Scientist: The target is a DUF1579 domain-containing protein from the Terrabacteria group: MAETIDEAREAAATTQAPTRNPGLKALEKLVGTWKVSGETKGQLVYEWMEGGFFLIARGDTEQGGKRTKHIEIIGYDHEAGAEPANVLTSRLYTDQGDTLSYTHEVDDKGVTSWFGAKGSPAAFRARWIDDDTLSGAWEWPGGGYTLTLSRIKPSGAR

The starting binder is a nanobody: DVQLVESGGGLVNPGGSLRLSCAASGRISEDYLMGWFRQAPGKEREFVVAITWDGSTFDAVSLEGRFTISRDNAKNTVYLQINSLRPEDTAVYYCASINSKKFNLPGMRRFVDYWGQGTLVTVSS

Where do they meet?

Colleague: On a stretch of the target's strands and adjoining loops, with both aromatic and polar side chains. The nanobody uses CDR3, CDR2 and some framework, numbered here sequentially along the chain. Nothing is measured in a lab: the structures and the effect of each swap are all computed. Each variant is compared with the reference, the best design so far.

Scientist: In CDR3, Asn104 only grazes the target's Tyr145. Would Asn104Pro be predicted to bind better or worse?

Colleague: Worse than the reference, with no reliable placement on the target. Proline restricts the backbone and removes a polar side chain, either of which might disturb the loop.

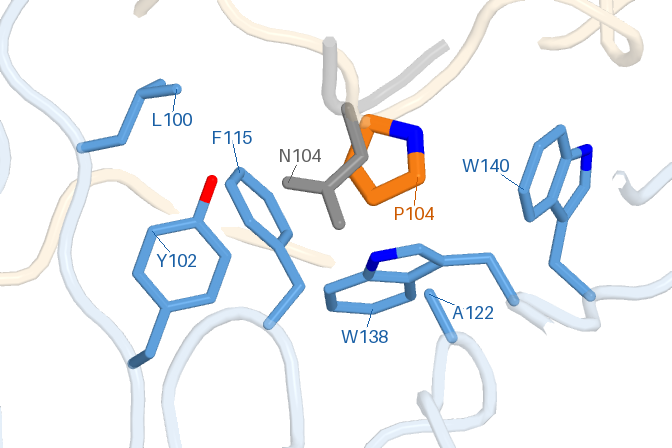
Asn104Pro near the target's Tyr102, Trp138 and Trp140, with the old side chain gray, the new one orange and target residues blue. Dashes in these pictures mark polar contacts in a single prediction; the text follows the consensus of the predictions, so the two can differ.

Scientist: Glu30 in CDR1 brushes the target's Gly142. Arg110 in CDR3 lies against the target's Lys66 and Gln96 and hydrogen-bonds with Lys66 and Arg67. Is Glu30Leu/Arg110Ser a predicted gain in binding?

Colleague: No, it loses binding, and its pose is uncertain. Arginine has more contacts to lose, but the two swaps can't be separated here.

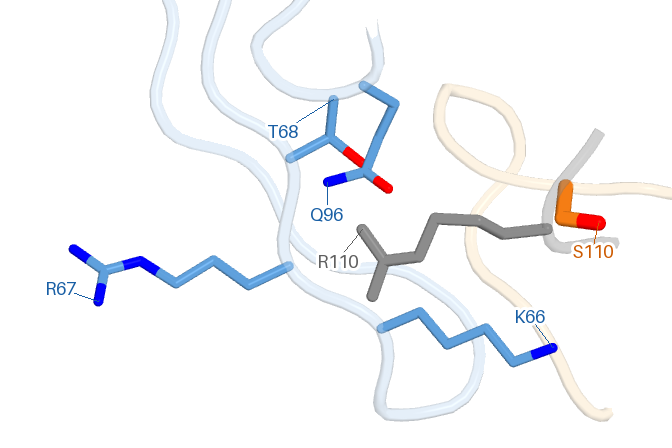
Arg110Ser overlaid on the reference pose, beside the target's Lys66, Arg67, Thr68 and Gln96.

Scientist: Back at Asn104, on the edge of the target's Tyr145, does Asn104Val leave predicted binding intact?

Colleague: No, it impairs binding, and no dependable pose emerges. A branched, nonpolar side chain may fit this part of the loop poorly.

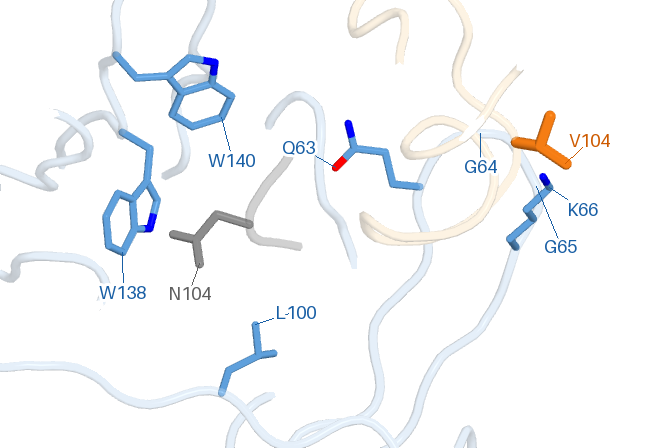
Asn104Val overlaid on the reference pose, near the target's Gln63, Gly64 and Trp140.

Scientist: And Asn104Ser, replacing that same light touch on the target's Tyr145? Better or worse in the prediction?

Colleague: Better, and it becomes the reference. Serine settles against the target's Gln63 and Tyr145. Being small and polar, it probably lets the loop sit closer.

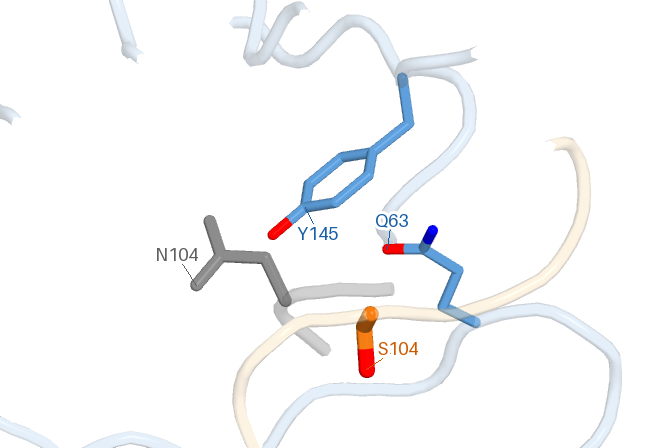
Asn104Ser with the target's Gln63 and Tyr145, the old binder overlaid on the new pose.

Scientist: In CDR3, Phe103 rests on the target's Trp140 and makes a backbone hydrogen bond to its Gln63, while Pro106 touches its Leu92. Should Phe103Met/Pro106Ile count as a predicted gain?

Colleague: Yes, and both swaps carry forward. Methionine keeps phenylalanine's contacts, and isoleucine reaches the target's Thr68 and Leu100 as well as Leu92. The binder's Leu105 gains contact with Trp140, though its Lys101 loses a hydrogen bond to the target's Gly142. Broader hydrophobic packing may explain the gain, but neither swap can take the credit alone.

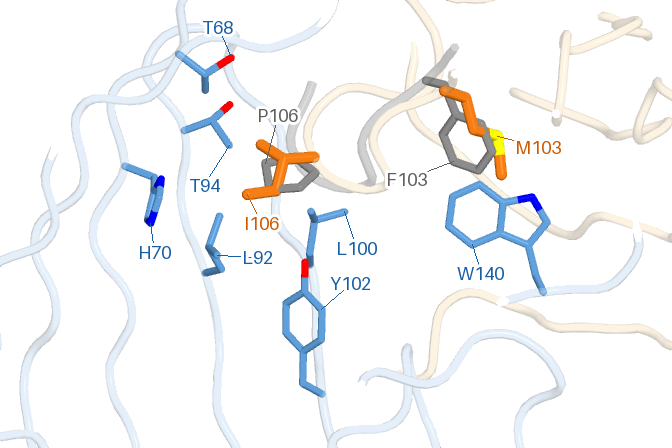
Phe103Met/Pro106Ile among the target's Thr68, Leu92, Leu100 and Trp140.

Scientist: Arg110 now lies along the target's Lys66 and Gln96, hydrogen-bonding to Thr68 and the backbone of Arg67. Does modelled binding survive Arg110Tyr?

Colleague: No, it is badly impaired, and the binder can't be placed with confidence. A rigid ring probably can't reproduce arginine's flexible reach and hydrogen bonding.

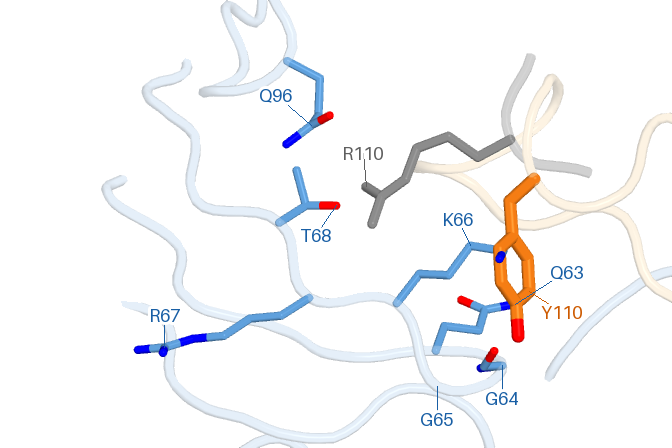
Arg110Tyr overlaid on the reference pose, near the target's Lys66, Arg67, Thr68 and Gln96.

Scientist: Thr52 in CDR2 touches the target's Pro141, and Met103 meets its Trp140 and Gln63. Would Thr52Leu/Met103Trp be expected to bind better or worse?

Colleague: Far worse, without a trustworthy pose. Both swaps add bulk at existing contacts, so crowding is plausible, but this pair doesn't show which is responsible.

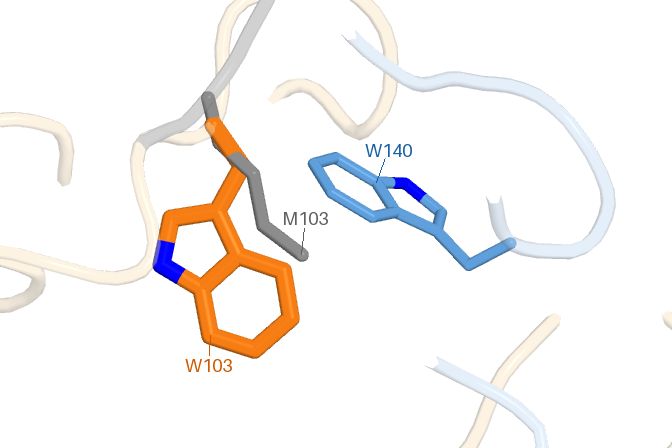
Met103Trp beside the target's Trp140.

Scientist: Leu105 in CDR3 nestles among the target's Phe115, Ala122, Trp138 and Trp140. Is Leu105Tyr a gain in the prediction?

Colleague: No, it loses a great deal of binding, and no pose is convincing, so there are no contacts to explain it. One guess is that tyrosine's hydroxyl finds no partner in this hydrophobic patch.

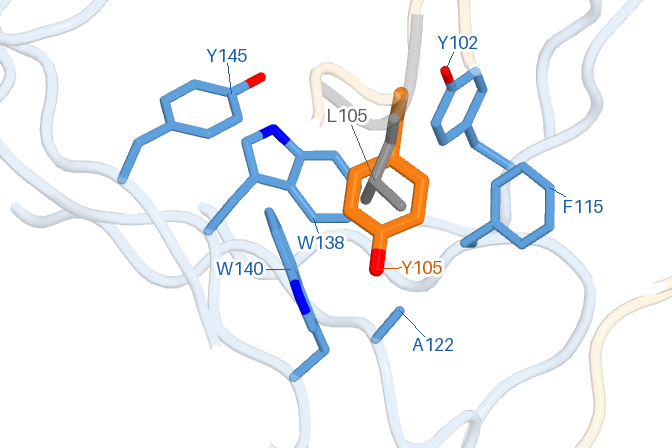
Leu105Tyr among the target's Phe115, Ala122, Trp138 and Trp140.

Scientist: Met108, also in CDR3, leans on the target's Phe115. Does Met108Leu leave computed binding intact?

Colleague: No, it impairs it. Leucine holds no consistent contact with the target. Methionine's longer, unbranched chain may be what reaches the ring.

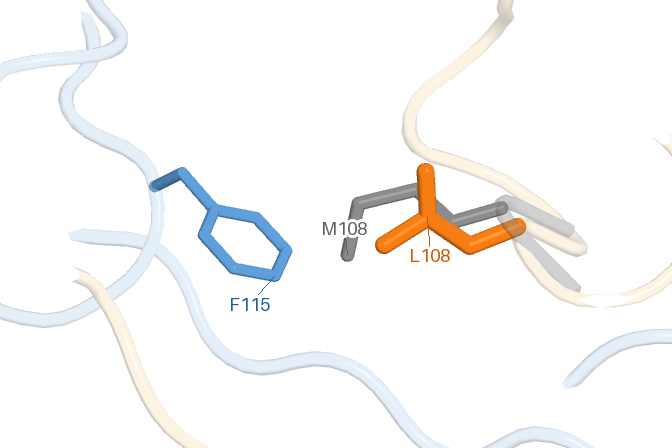
Met108Leu beside the target's Phe115.

Scientist: What about Met103Trp alone, where methionine touches the target's Trp140 and bonds through its backbone to Gln63? Is the prediction better or worse?

Colleague: Far worse. Tryptophan still touches the target's Trp140, but the Gln63 bond disappears, and the binder's Leu105 loses its own contact with Trp140. The large ring seems to shift the loop. This swap could by itself account for the loss seen with Thr52Leu/Met103Trp.

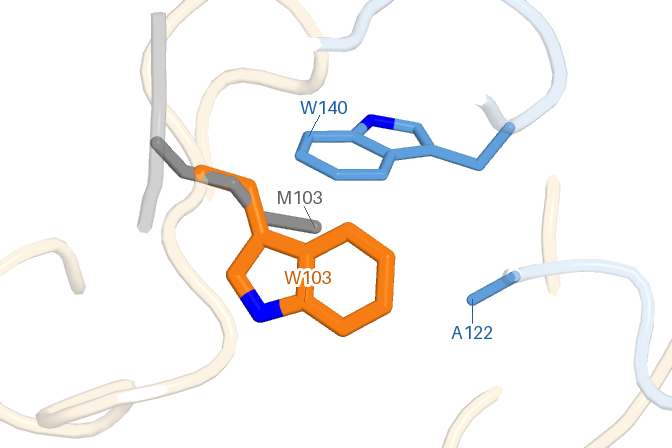
Met103Trp near the target's Ala122 and Trp140.

Scientist: Take that same Met103, on the target's Trp140 and Gln63, together with Arg110, on its Lys66, Arg67, Thr68 and Gln96. Is Met103Trp/Arg110Gln expected to gain binding?

Colleague: No, it loses heavily, and its placement is unresolved. Since Met103Trp is so damaging alone, this says little about the glutamine, except that it offers no rescue.

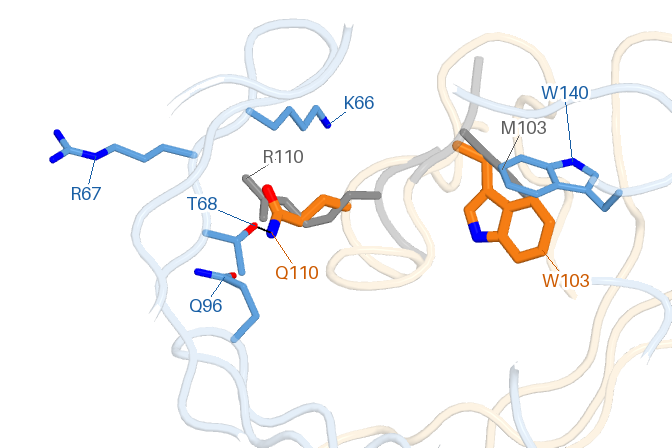
Met103Trp/Arg110Gln with the target's Trp140, Lys66, Arg67, Thr68 and Gln96.

Scientist: Ser104 sits against the target's Gln63. Does Ser104Pro preserve predicted binding?

Colleague: No, it impairs it. Proline touches the target's Gln63 and Tyr145, and the binder's Phe58 picks up the target's Ala122. However, the binder's Ser100 loses its backbone hydrogen bond to the target's Trp140. A stiffer loop may cost more than the added packing returns.

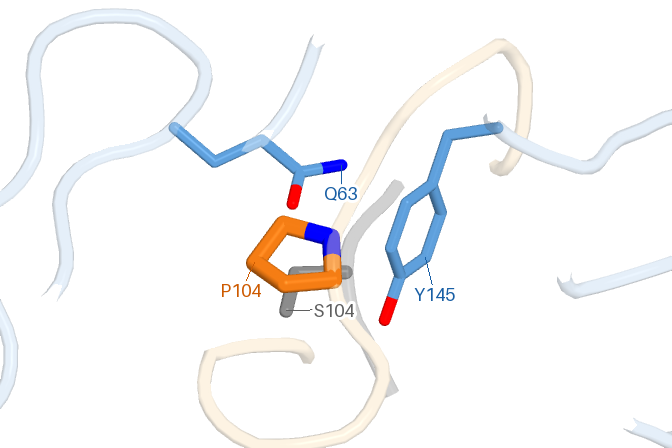
Ser104Pro beside the target's Gln63 and Tyr145.

Scientist: Arg109 in CDR3 forms a salt bridge with the target's Asp98 and a hydrogen bond to the backbone of its Gln96. Would Arg109Lys be modelled as binding better or worse?

Colleague: Better, so it is the new reference. Lysine keeps the positive charge and both interactions. The contacts don't explain why it is preferred.

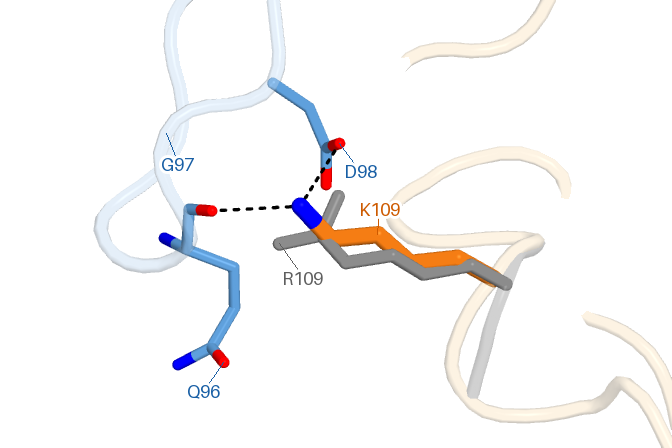
Arg109Lys next to the target's Gln96, Gly97 and Asp98.

Scientist: Leu105 now touches the target's Phe115, Trp138 and Trp140. Should Leu105Trp be considered a predicted gain?

Colleague: Yes, and it is kept. Tryptophan covers those residues plus the target's Ala122, and makes backbone hydrogen bonds to the target's Tyr102 and Tyr145. The binder's Ser104 also bonds to Tyr145. Nearby, the binder's Ile106 trades the target's Thr68 for His70, its Ser100 trades a hydrogen bond to Trp140 for packing, and its Asp54 leaves the target's Pro141. The broad indole probably fills the patch better than leucine. Given tyrosine's result, a ring alone isn't enough.

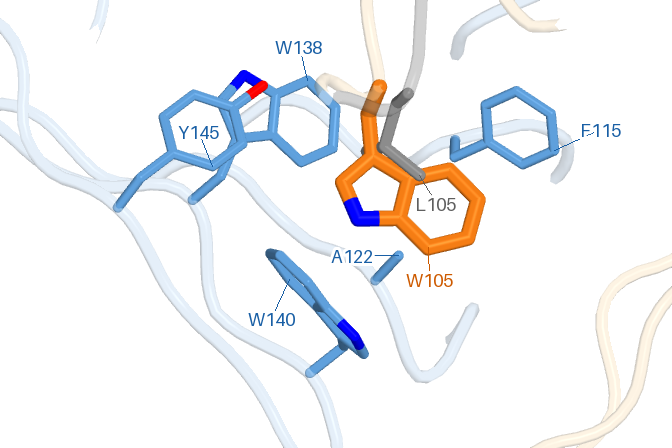
Leu105Trp among the target's Phe115, Ala122, Trp138, Trp140 and Tyr145.

Scientist: The binder's Lys102, in CDR3, only skims the target's Gln63 and Gly64. Does Lys102Tyr leave expected binding intact?

Colleague: No, it impairs it severely, leaving no credible pose. Such faint contacts don't explain so large a loss. Lysine may matter for the loop's shape or charge.

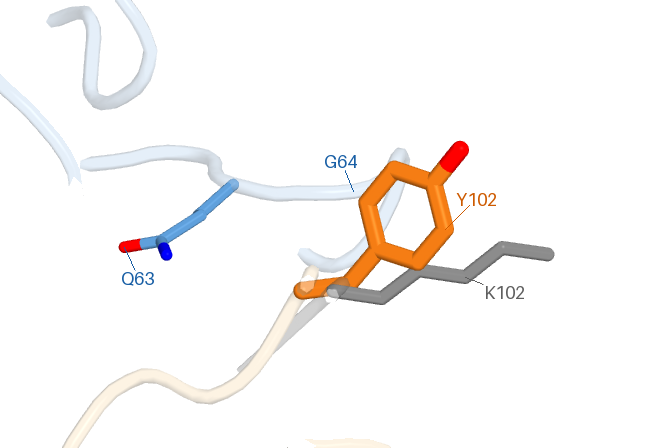
Lys102Tyr near the target's Gln63 and Gly64.

Scientist: Met103 meets the target's Gln63 and Trp140, while Trp105 spans its Phe115, Ala122, Trp138 and Trp140 and bonds to its Tyr102 and Tyr145. Is Met103Gly/Trp105Ile predicted to be better or worse?

Colleague: Far worse, with the docking left uncertain. Both swaps remove surface that covered the target's Trp140, and glycine may also loosen the loop. Their shares of the loss are unknown.

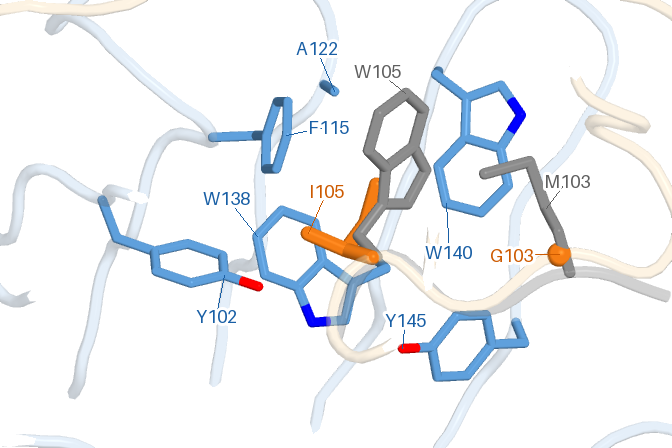
Met103Gly/Trp105Ile near the target's Phe115, Trp138, Trp140 and Tyr145.

Scientist: Phe111 in CDR3 rests against the target's Gln63 and Lys66. Is Phe111Met a computed gain in binding?

Colleague: No, it is a large loss, and no pose is well supported. The flat ring probably gives those long side chains a firm surface that flexible methionine can't supply.

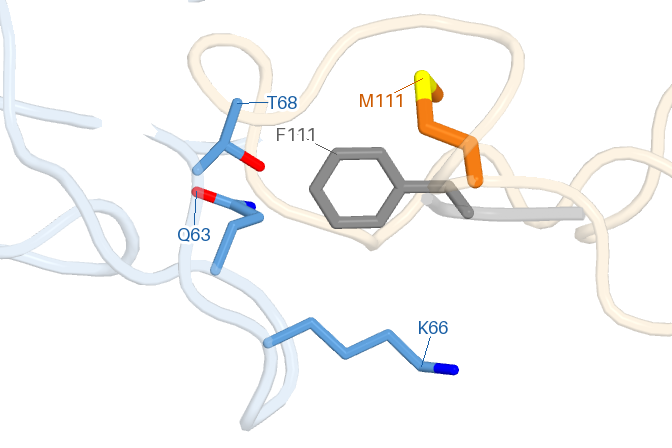
Phe111Met overlaid on the reference pose, beside the target's Gln63, Lys66 and Thr68.

Scientist: Arg110 lies against the target's Lys66 and Gln96 and bonds to the backbone of its Arg67. Does Arg110Thr keep predicted binding intact?

Colleague: No, it impairs it greatly. Threonine touches the target's Lys66 and makes a backbone hydrogen bond to it, but reaches neither Gln96 nor Arg67. The binder's Met108 also loses the target's Phe115. Arginine's length and hydrogen-bonding tip both seem to matter.

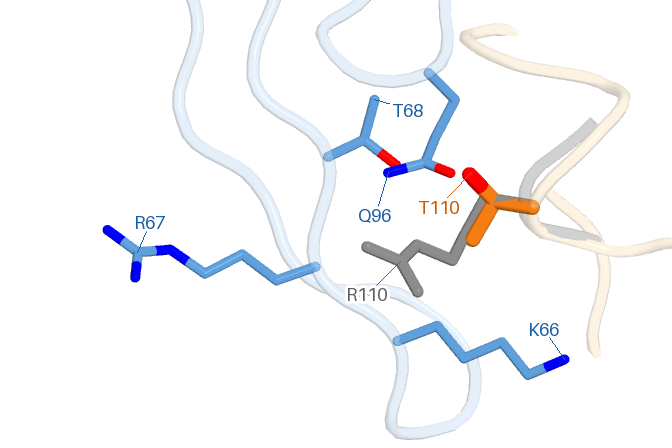
Arg110Thr with the target's Lys66, Arg67, Thr68 and Gln96.

Scientist: Which design is best overall?

Colleague: The one carrying Phe103Met/Asn104Ser/Leu105Trp/Pro106Ile/Arg109Lys, all in CDR3. It has a confidently modelled interface and is predicted to bind far better than the starting nanobody.

Its sequence is: DVQLVESGGGLVNPGGSLRLSCAASGRISEDYLMGWFRQAPGKEREFVVAITWDGSTFDAVSLEGRFTISRDNAKNTVYLQINSLRPEDTAVYYCASINSKKMSWIGMKRFVDYWGQGTLVTVSS

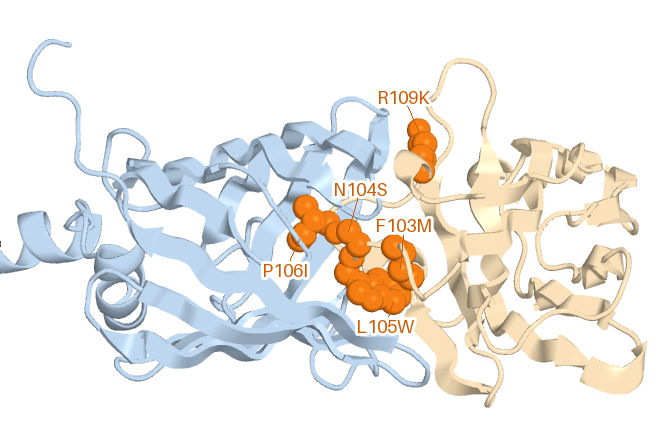
The whole final complex, with the target pale blue, the binder pale orange and the side chains that differ from the start as orange spheres.

Scientist: So what does this target want from a binder?

Colleague: The predictions favor a CDR3 that covers the target's aromatic patch and holds its polar edge. On the binder, that means tryptophan at 105 against the target's Phe115, Trp138 and Trp140, with a small polar serine at 104 by Tyr145 and methionine at 108 reaching Phe115. Methionine at 103 and isoleucine at 106, favored as a pair, cover the target's Trp140 and Leu92.

Along the polar edge, they favor the binder's Lys109 by the target's Gln96 and Asp98, Arg110 stretching to Lys66, Arg67 and Gln96, and Phe111 against Gln63 and Lys66. The binder's framework Phe47 and CDR2 Phe58 also pack against the target's Phe115, though neither is varied here.

The binder swaps they disfavor are tryptophan at 103, proline or valine at 104, tyrosine at 102, 105 or 110, leucine at 108, threonine at 110 and methionine at 111. Bulk is favored only where its shape suits the site, and even a residue that hardly touches the target can matter.